# Side-chain replacements in a nanobody against a bacterial Hsp90 ATPase activator homologue

The target is a bacterial Activator of Hsp90 ATPase homologue 1/2-like C-terminal domain-containing protein.

Target sequence: MTTLPAAAFDPALDLELKREVAVPPHLVWRAWTEPALLTQWFTPAPWRTTHCEIDLRPGGQFRTVMEGPNGEKNDSTGCFLFVVPETLLVFTDALGPGYRPLGSGFMTASIAIEPTATGTLYTARALHKDEAGRKQHEEMGFQQGWGTALDQLVALVRGM

Starting nanobody, numbered sequentially along the chain: QVQLVESGGGLVQAGGSLRLSCAASGSISSNRVIGWYRQAPGKQRELVAAIFRGEITKYADSVKGRFTISRDNAKNTVYLQMNSLKPGDTAVYYCNLESMLMFVKDTYWGQGTQVTVSS

In silico complex, binder last:
């Protein structure tokens, strides 16, 4: 199996969180791919993911329902683009199940999982349509938000 | 859902000041970007000022040094102090609250408040 075909990082369009975490790759994969686990870490507190549907295959549904501390509710659906067990997950909000165009989208995300001597090298990338989208995402706190979510994932899997 | 209610707009002579308020129905402090936008007739809505994570503020070049954004988290309220107002500042001003939810941007807008600056 190969990495994502267009794997070169584009600093004009892409954002990246890269960290080594002291948890096994197979648990990182489970946290991402099992709805019962994903709902426990996926959005930074005090938001919560209250429901998740995962059809883990290319073109399969990726749906999340999130609720905020002030009664906010977000119900989002996209699809997976590339699924390599315990190695790589790619998904987008630009396409719905079966690759149906949604008219708009914010990003395509890739999650690369690589084993290390002490755990996992976790590389998360957000790919944007244009420089304005990348800039907006960065200014809204990509590193802090995705970093907090990763911290929550690590805490979850350590308690397993 | 979070509701945002702007107030403090009105008619003011050039050189004058106004303070806009935006009352939120819930917390404005956690993982949110808070801002003011404006839209003049026939123009696109544009950013005026925003508070990002870490209390980082940004301003449109056209308002730097004249406008100040602030917030009172205890009152769930965001303010825009507008000094040295010019006729070109005439617009409907909107309060905005945004969060990133992993791969989804969640956004709320107020109804707007009119600011009119006369010569």

Every structure and effect described here is a prediction, and none is measured.

## Candidate 1: R53S and K105L

What happens when the binder gives up positive charges in CDR2 and CDR3?

Result: The calculation disfavors the pair. Neither the starting nanobody nor this candidate docks reliably, so contacts offer no explanation.

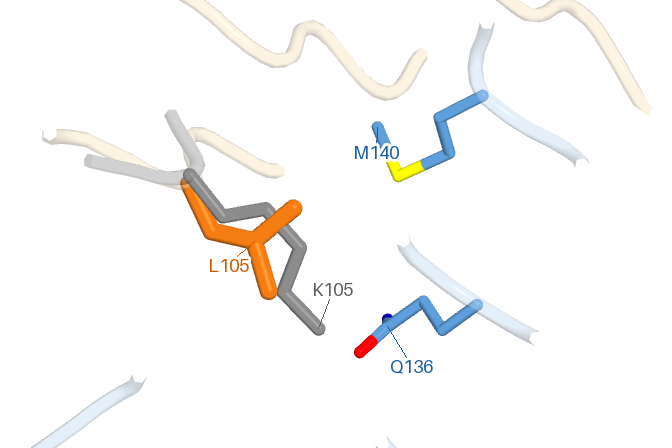
K105L near target Q136 and M140, with the old side chain gray, the new one orange and target residues blue. Only one of the repeated predictions is pictured each time, with dashes for its possible hydrogen bonds; a bond that most other predictions lack is treated as absent in the text.

## Candidate 2: N31L

Does CDR1 prefer leucine to a polar asparagine?

Result: Predicted affinity decreases. The side chain loses its ability to hydrogen bond, but the placement is too uncertain to identify a partner.

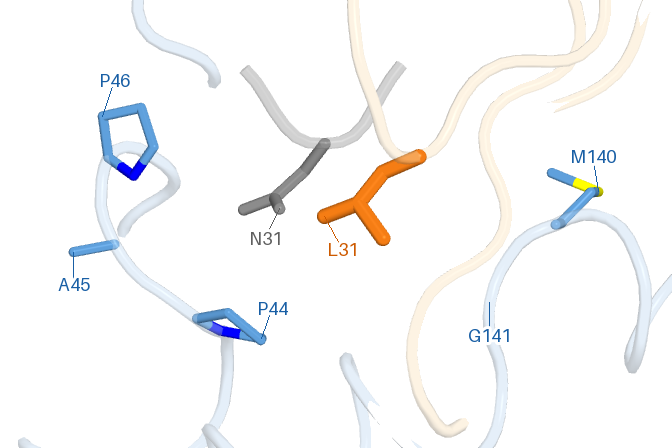
N31L with target P44, A45, P46, M140 and G141.

## Candidate 3: R32Y, F52Y and V104T

What does a new hydroxyl group in each CDR do?

Result: The predicted effect is about neutral. The binder still has no dependable position on the target, and the replacements are not kept.

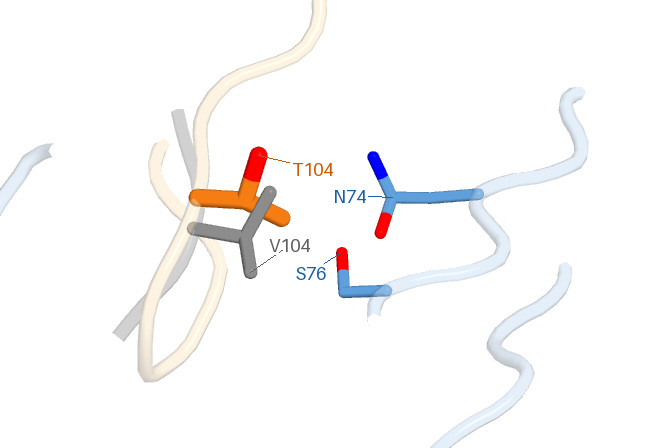
V104T with target N74 and S76.

## Candidate 4: S30Y, F52Y and L101F

How do larger, aromatic side chains across the CDRs fare?

Result: This candidate is inferior by the score. Docking remains unresolved, and no single replacement can be blamed.

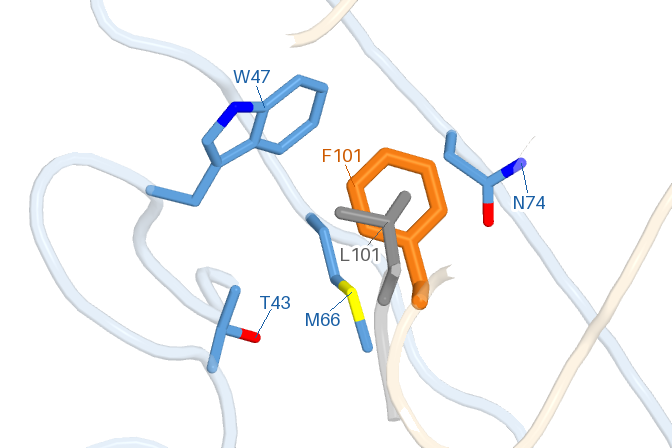
L101F with target T43, W47, M66 and N74.

## Candidate 5: F52H, M100L and K105W

What about a more polar ring in CDR2, with leucine and tryptophan in CDR3?

Result: By the model, this candidate is less likely to bind. There are no trustworthy contacts to say why.

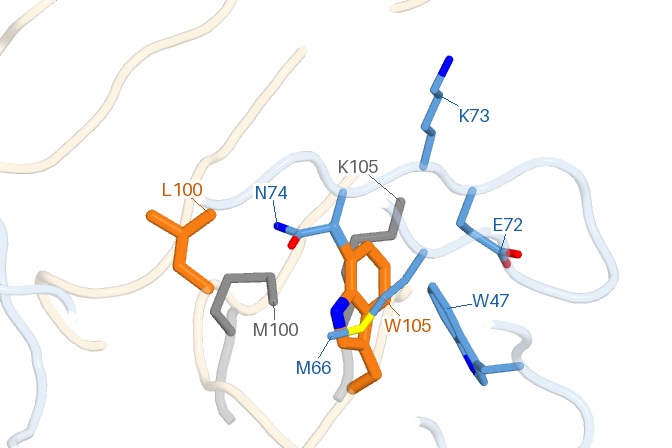
K105W and M100L with target W47, M66, E72, K73 and N74, the old binder overlaid on the new pose.

## Candidate 6: S27N and K58N

Do asparagines suit these CDR1 and CDR2 positions?

Result: The predicted effect is negative, and the binder's placement stays uncertain.

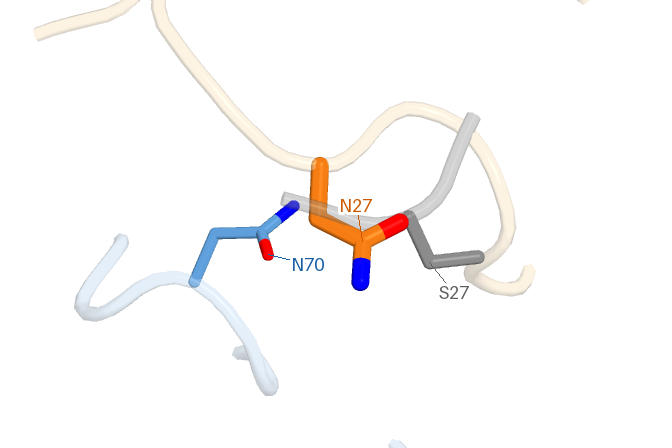
S27N beside target N70.

## Candidate 7: D106N

Does it matter if this CDR3 aspartate becomes a neutral amide of similar shape?

Result: Predicted affinity is essentially unchanged. Neither version docks convincingly, so the starting nanobody remains the parent sequence.

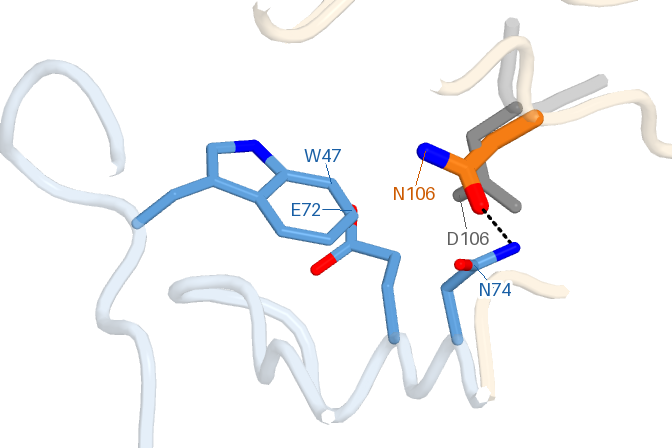
D106N with target W47, E72 and N74.

## Candidate 8: E98K

What follows from reversing a charge near the start of CDR3?

Result: The calculation favors the replacement, and a credible complex appears. The binder's K98 lies against target M140, where lysine's hydrocarbon stem can cover a nonpolar side chain. The target's neighboring E139 is acidic, so lysine may also suit the local charge better than glutamate, although no salt bridge is seen. E98K joins the parent sequence.

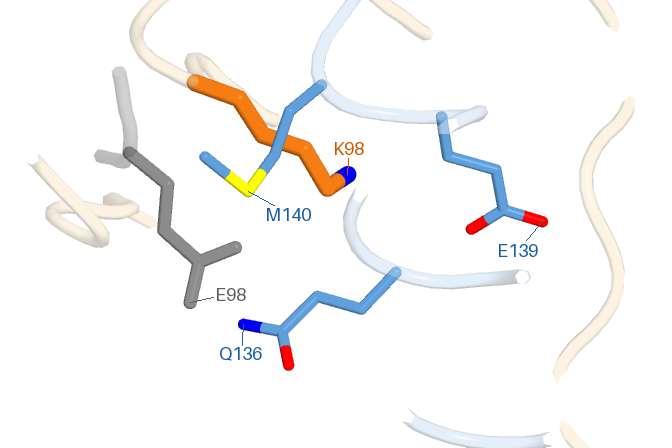
E98K with target Q136, E139 and M140.

## Candidate 9: K105E

How does the opposite reversal fare further along CDR3?

Result: Predicted affinity decreases. The parent's K105 rests on target F106, and with glutamate the model can no longer place the binder reliably. The shorter side chain may cover that aromatic ring less well.

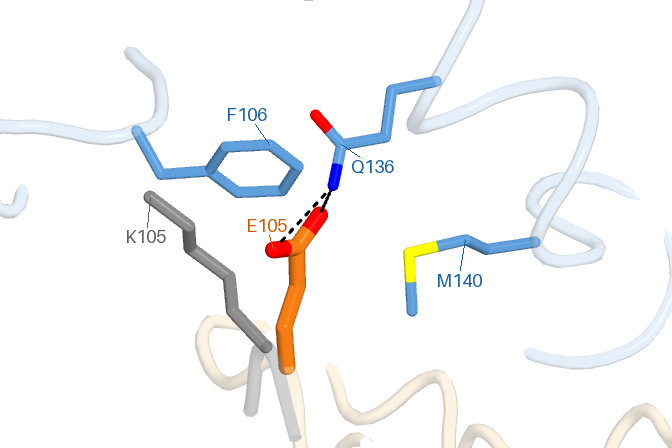
K105E with target F106, Q136 and M140.

## Candidate 10: V33L and M100L

What do leucines bring at these CDR1 and CDR3 positions?

Result: The candidate is superior by the score. The binder's V33 sits against target M140, whereas L33 only grazes E139, M140, G141 and Q144. The binder's L100 keeps methionine's contacts with target Q144 and G145 and adds G141. Glycines leave the backbone exposed, which may suit a compact, branched side chain.

There are costs: binder N31 stops pressing against target P44 and P46, and binder R32 loses its salt bridge to target E72. Neither replacement is tested alone, so they share the credit, and both enter the parent sequence.

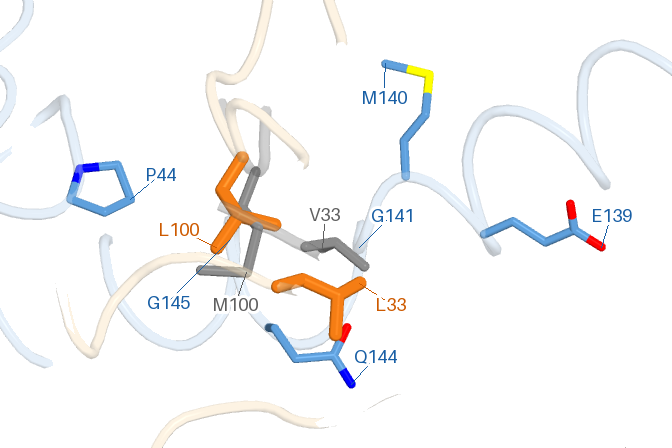
M100L and V33L with target P44, E139, M140, G141, Q144 and G145.

## Candidate 11: N31L and R32Y

Can neighboring polar residues in CDR1 give way to leucine and tyrosine?

Result: The predicted effect is strongly negative. The parent's N31 touches target A45 and hydrogen bonds to its backbone, while the binder's R32 only brushes target W47 and E72. The candidate has no reliable placement. Leucine's side chain cannot form that hydrogen bond, a plausible cause, though the pair does not isolate it.

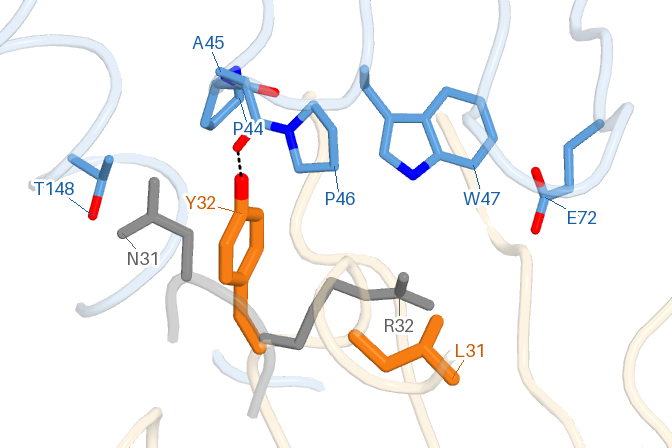
R32Y and N31L with target P44, A45, P46, W47, E72 and T148.

## Candidate 12: G26A, F52W and L100M

What if CDR1 gains a methyl group, CDR2 a larger ring and CDR3 its original methionine?

Result: The model finds this candidate far less likely to bind. In the parent, G26 skims target N70, F52 leans on target Q144, and L100 covers target G141, Q144 and G145. Afterward, docking is unresolved. Altering both residues that meet Q144 may disturb the fit, but their effects cannot be separated from that of G26A.

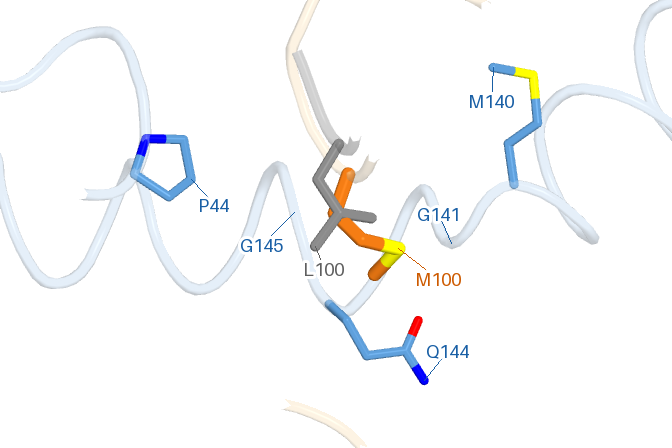
L100M with target P44, M140, G141, Q144 and G145.

## Candidate 13: K105E

How does this CDR3 glutamate behave now that the parent carries L33 and L100?

Result: It is strongly disfavored by the calculation. The binder's K105 now lies against target F106 and M140 and hydrogen bonds to target Q136. With glutamate, the complex loses its defined arrangement. This parent may rely on lysine's long stem and hydrogen-bond-donating tip.

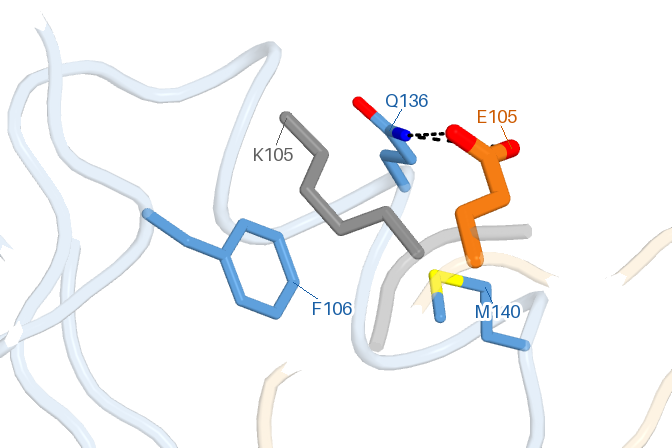
K105E with target F106, Q136 and M140.

## Candidate 14: K105A

What does a small, neutral residue do at the same CDR3 position?

Result: Predicted affinity decreases sharply, and the placement becomes uncertain. Alanine lacks lysine's reach toward target F106, M140 and Q136. Since it brings no negative charge, repulsion is unlikely to be the whole explanation for glutamate's effect.

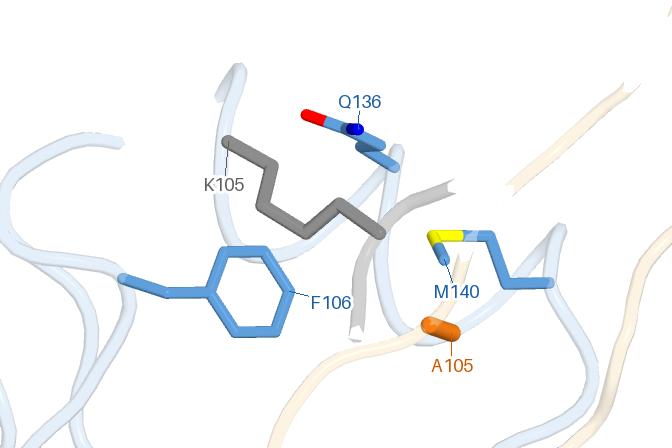
K105A with target F106, Q136 and M140.

## Candidate 15: F52S

How does a small polar side chain compare with the CDR2 phenylalanine?

Result: Serine is far inferior by the score. The binder's F52 offers a broad, flat surface to target Q144, and without it no dependable complex emerges. This single replacement suggests that the ring helps seat the binder.

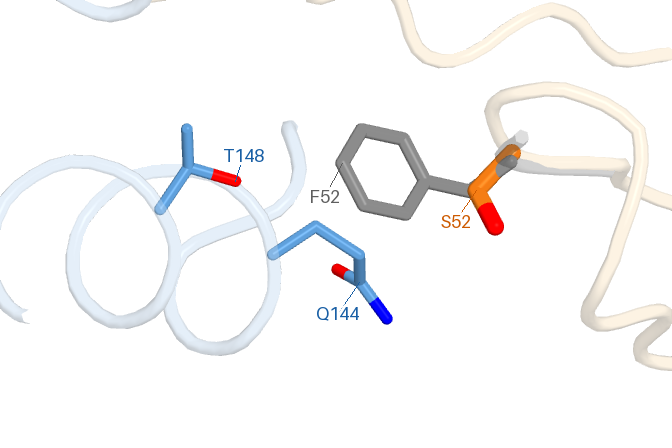
F52S with target Q144 and T148, the variant overlaid on the earlier design's pose.

## Candidate 16: K105L

Can a purely hydrophobic side chain stand in for the CDR3 lysine?

Result: The predicted effect is large and negative, again leaving docking unresolved. Leucine could in principle suit target F106 and M140, but it is shorter than lysine and cannot hydrogen bond to target Q136. Hydrophobicity alone seems insufficient here in this parent.

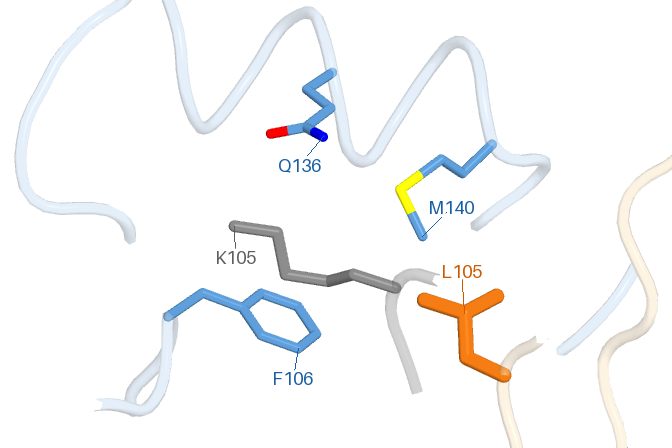
K105L with target F106, Q136 and M140, the variant overlaid on the earlier design's pose.

## Candidate 17: R32Y, S99M and K105E

What happens when tyrosine in CDR1 accompanies methionine and glutamate in CDR3?

Result: Predicted affinity increases. The binder's S99 hardly reaches target W47, but M99 spreads across P44, A45, P46 and W47, a nonpolar stretch well suited to a flexible, hydrophobic side chain. The binder's L100 also gains contacts with target H137, M140 and F142.

Binder Y32 has no consistent partner, whereas R32 lightly touches target W47 and E72. Binder E105 keeps lysine's contact with target M140 but loses F106 and the hydrogen bond to Q136. Elsewhere, binder V2 and S27 let go of target N70, and binder S29 leaves target P46.

Because K105E alone is disfavored, the new packing around M99 and L100 plausibly compensates for it, although no candidate isolates S99M. All three replacements are kept.

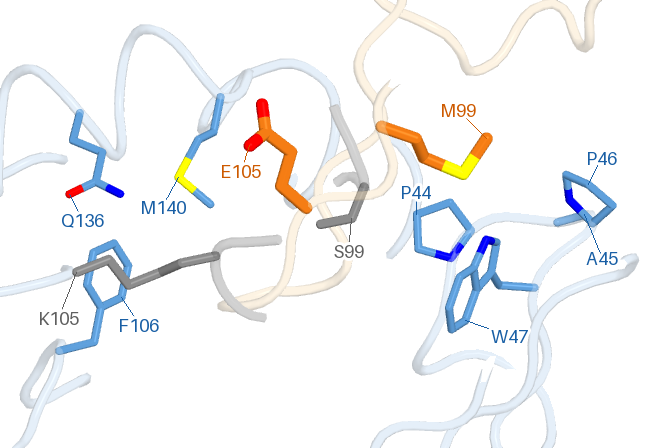
S99M and K105E with target P44, A45, P46, W47, F106, Q136 and M140.

## The resulting design

Candidate 17 is the best overall, carrying R32Y, V33L, E98K, S99M, M100L and K105E. It is far superior to the starting nanobody by the score, though its predicted interface is only moderately certain.

Final sequence: QVQLVESGGGLVQAGGSLRLSCAASGSISSNYLIGWYRQAPGKQRELVAAIFRGEITKYADSVKGRFTISRDNAKNTVYLQMNSLKPGDTAVYYCNLKMLLMFVEDTYWGQGTQVTVSS

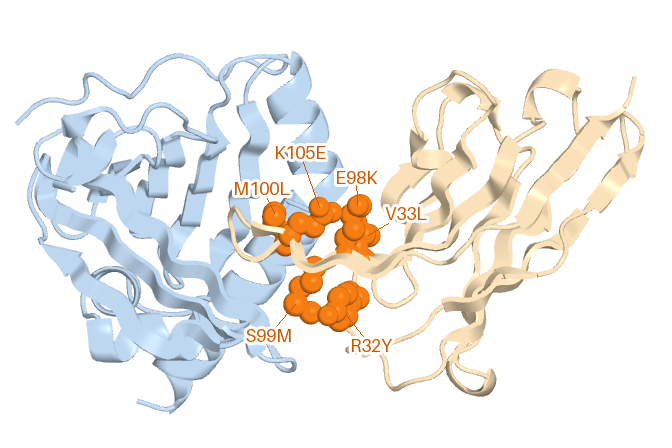
The whole final complex, with the target pale blue, the binder pale orange and side chains that differ from the start as orange spheres.

## What this target wants from a binder

The predictions favor a hydrophobic CDR3 core. Binder M99 covers target P44 through W47, and L100 meets target H137, M140, G141 and F142. Binder L101 lies against target T43, W47 and M66. Binder M102 reaches target W41, F42 and W146, with backbone hydrogen bonds to H137 and W146. Binder F103 meets target M66, S76 and M107, and V104 touches target N74. For positions 101 to 104, the evidence is mainly the modelled structure.

Around that core, the calculations favor lysine over glutamate at binder position 98, against target M140, and phenylalanine at position 52, against target Q144. Binder L33 also meets Q144, and framework L47 touches target E139. Position 31 appears to need a hydrogen-bonding side chain for the backbone of target A45. Binder D106 hydrogen bonds to target W47 but sits near the like-charged E72, and its replacement is untested in a well-defined complex.

The predictions argue against leucine at binder position 31, serine at 52, and replacing K105 on its own with glutamate, alanine or leucine. Glutamate at 105 appears in a favored design only alongside Y32 and M99, so that position should be judged together with the rest of the interface.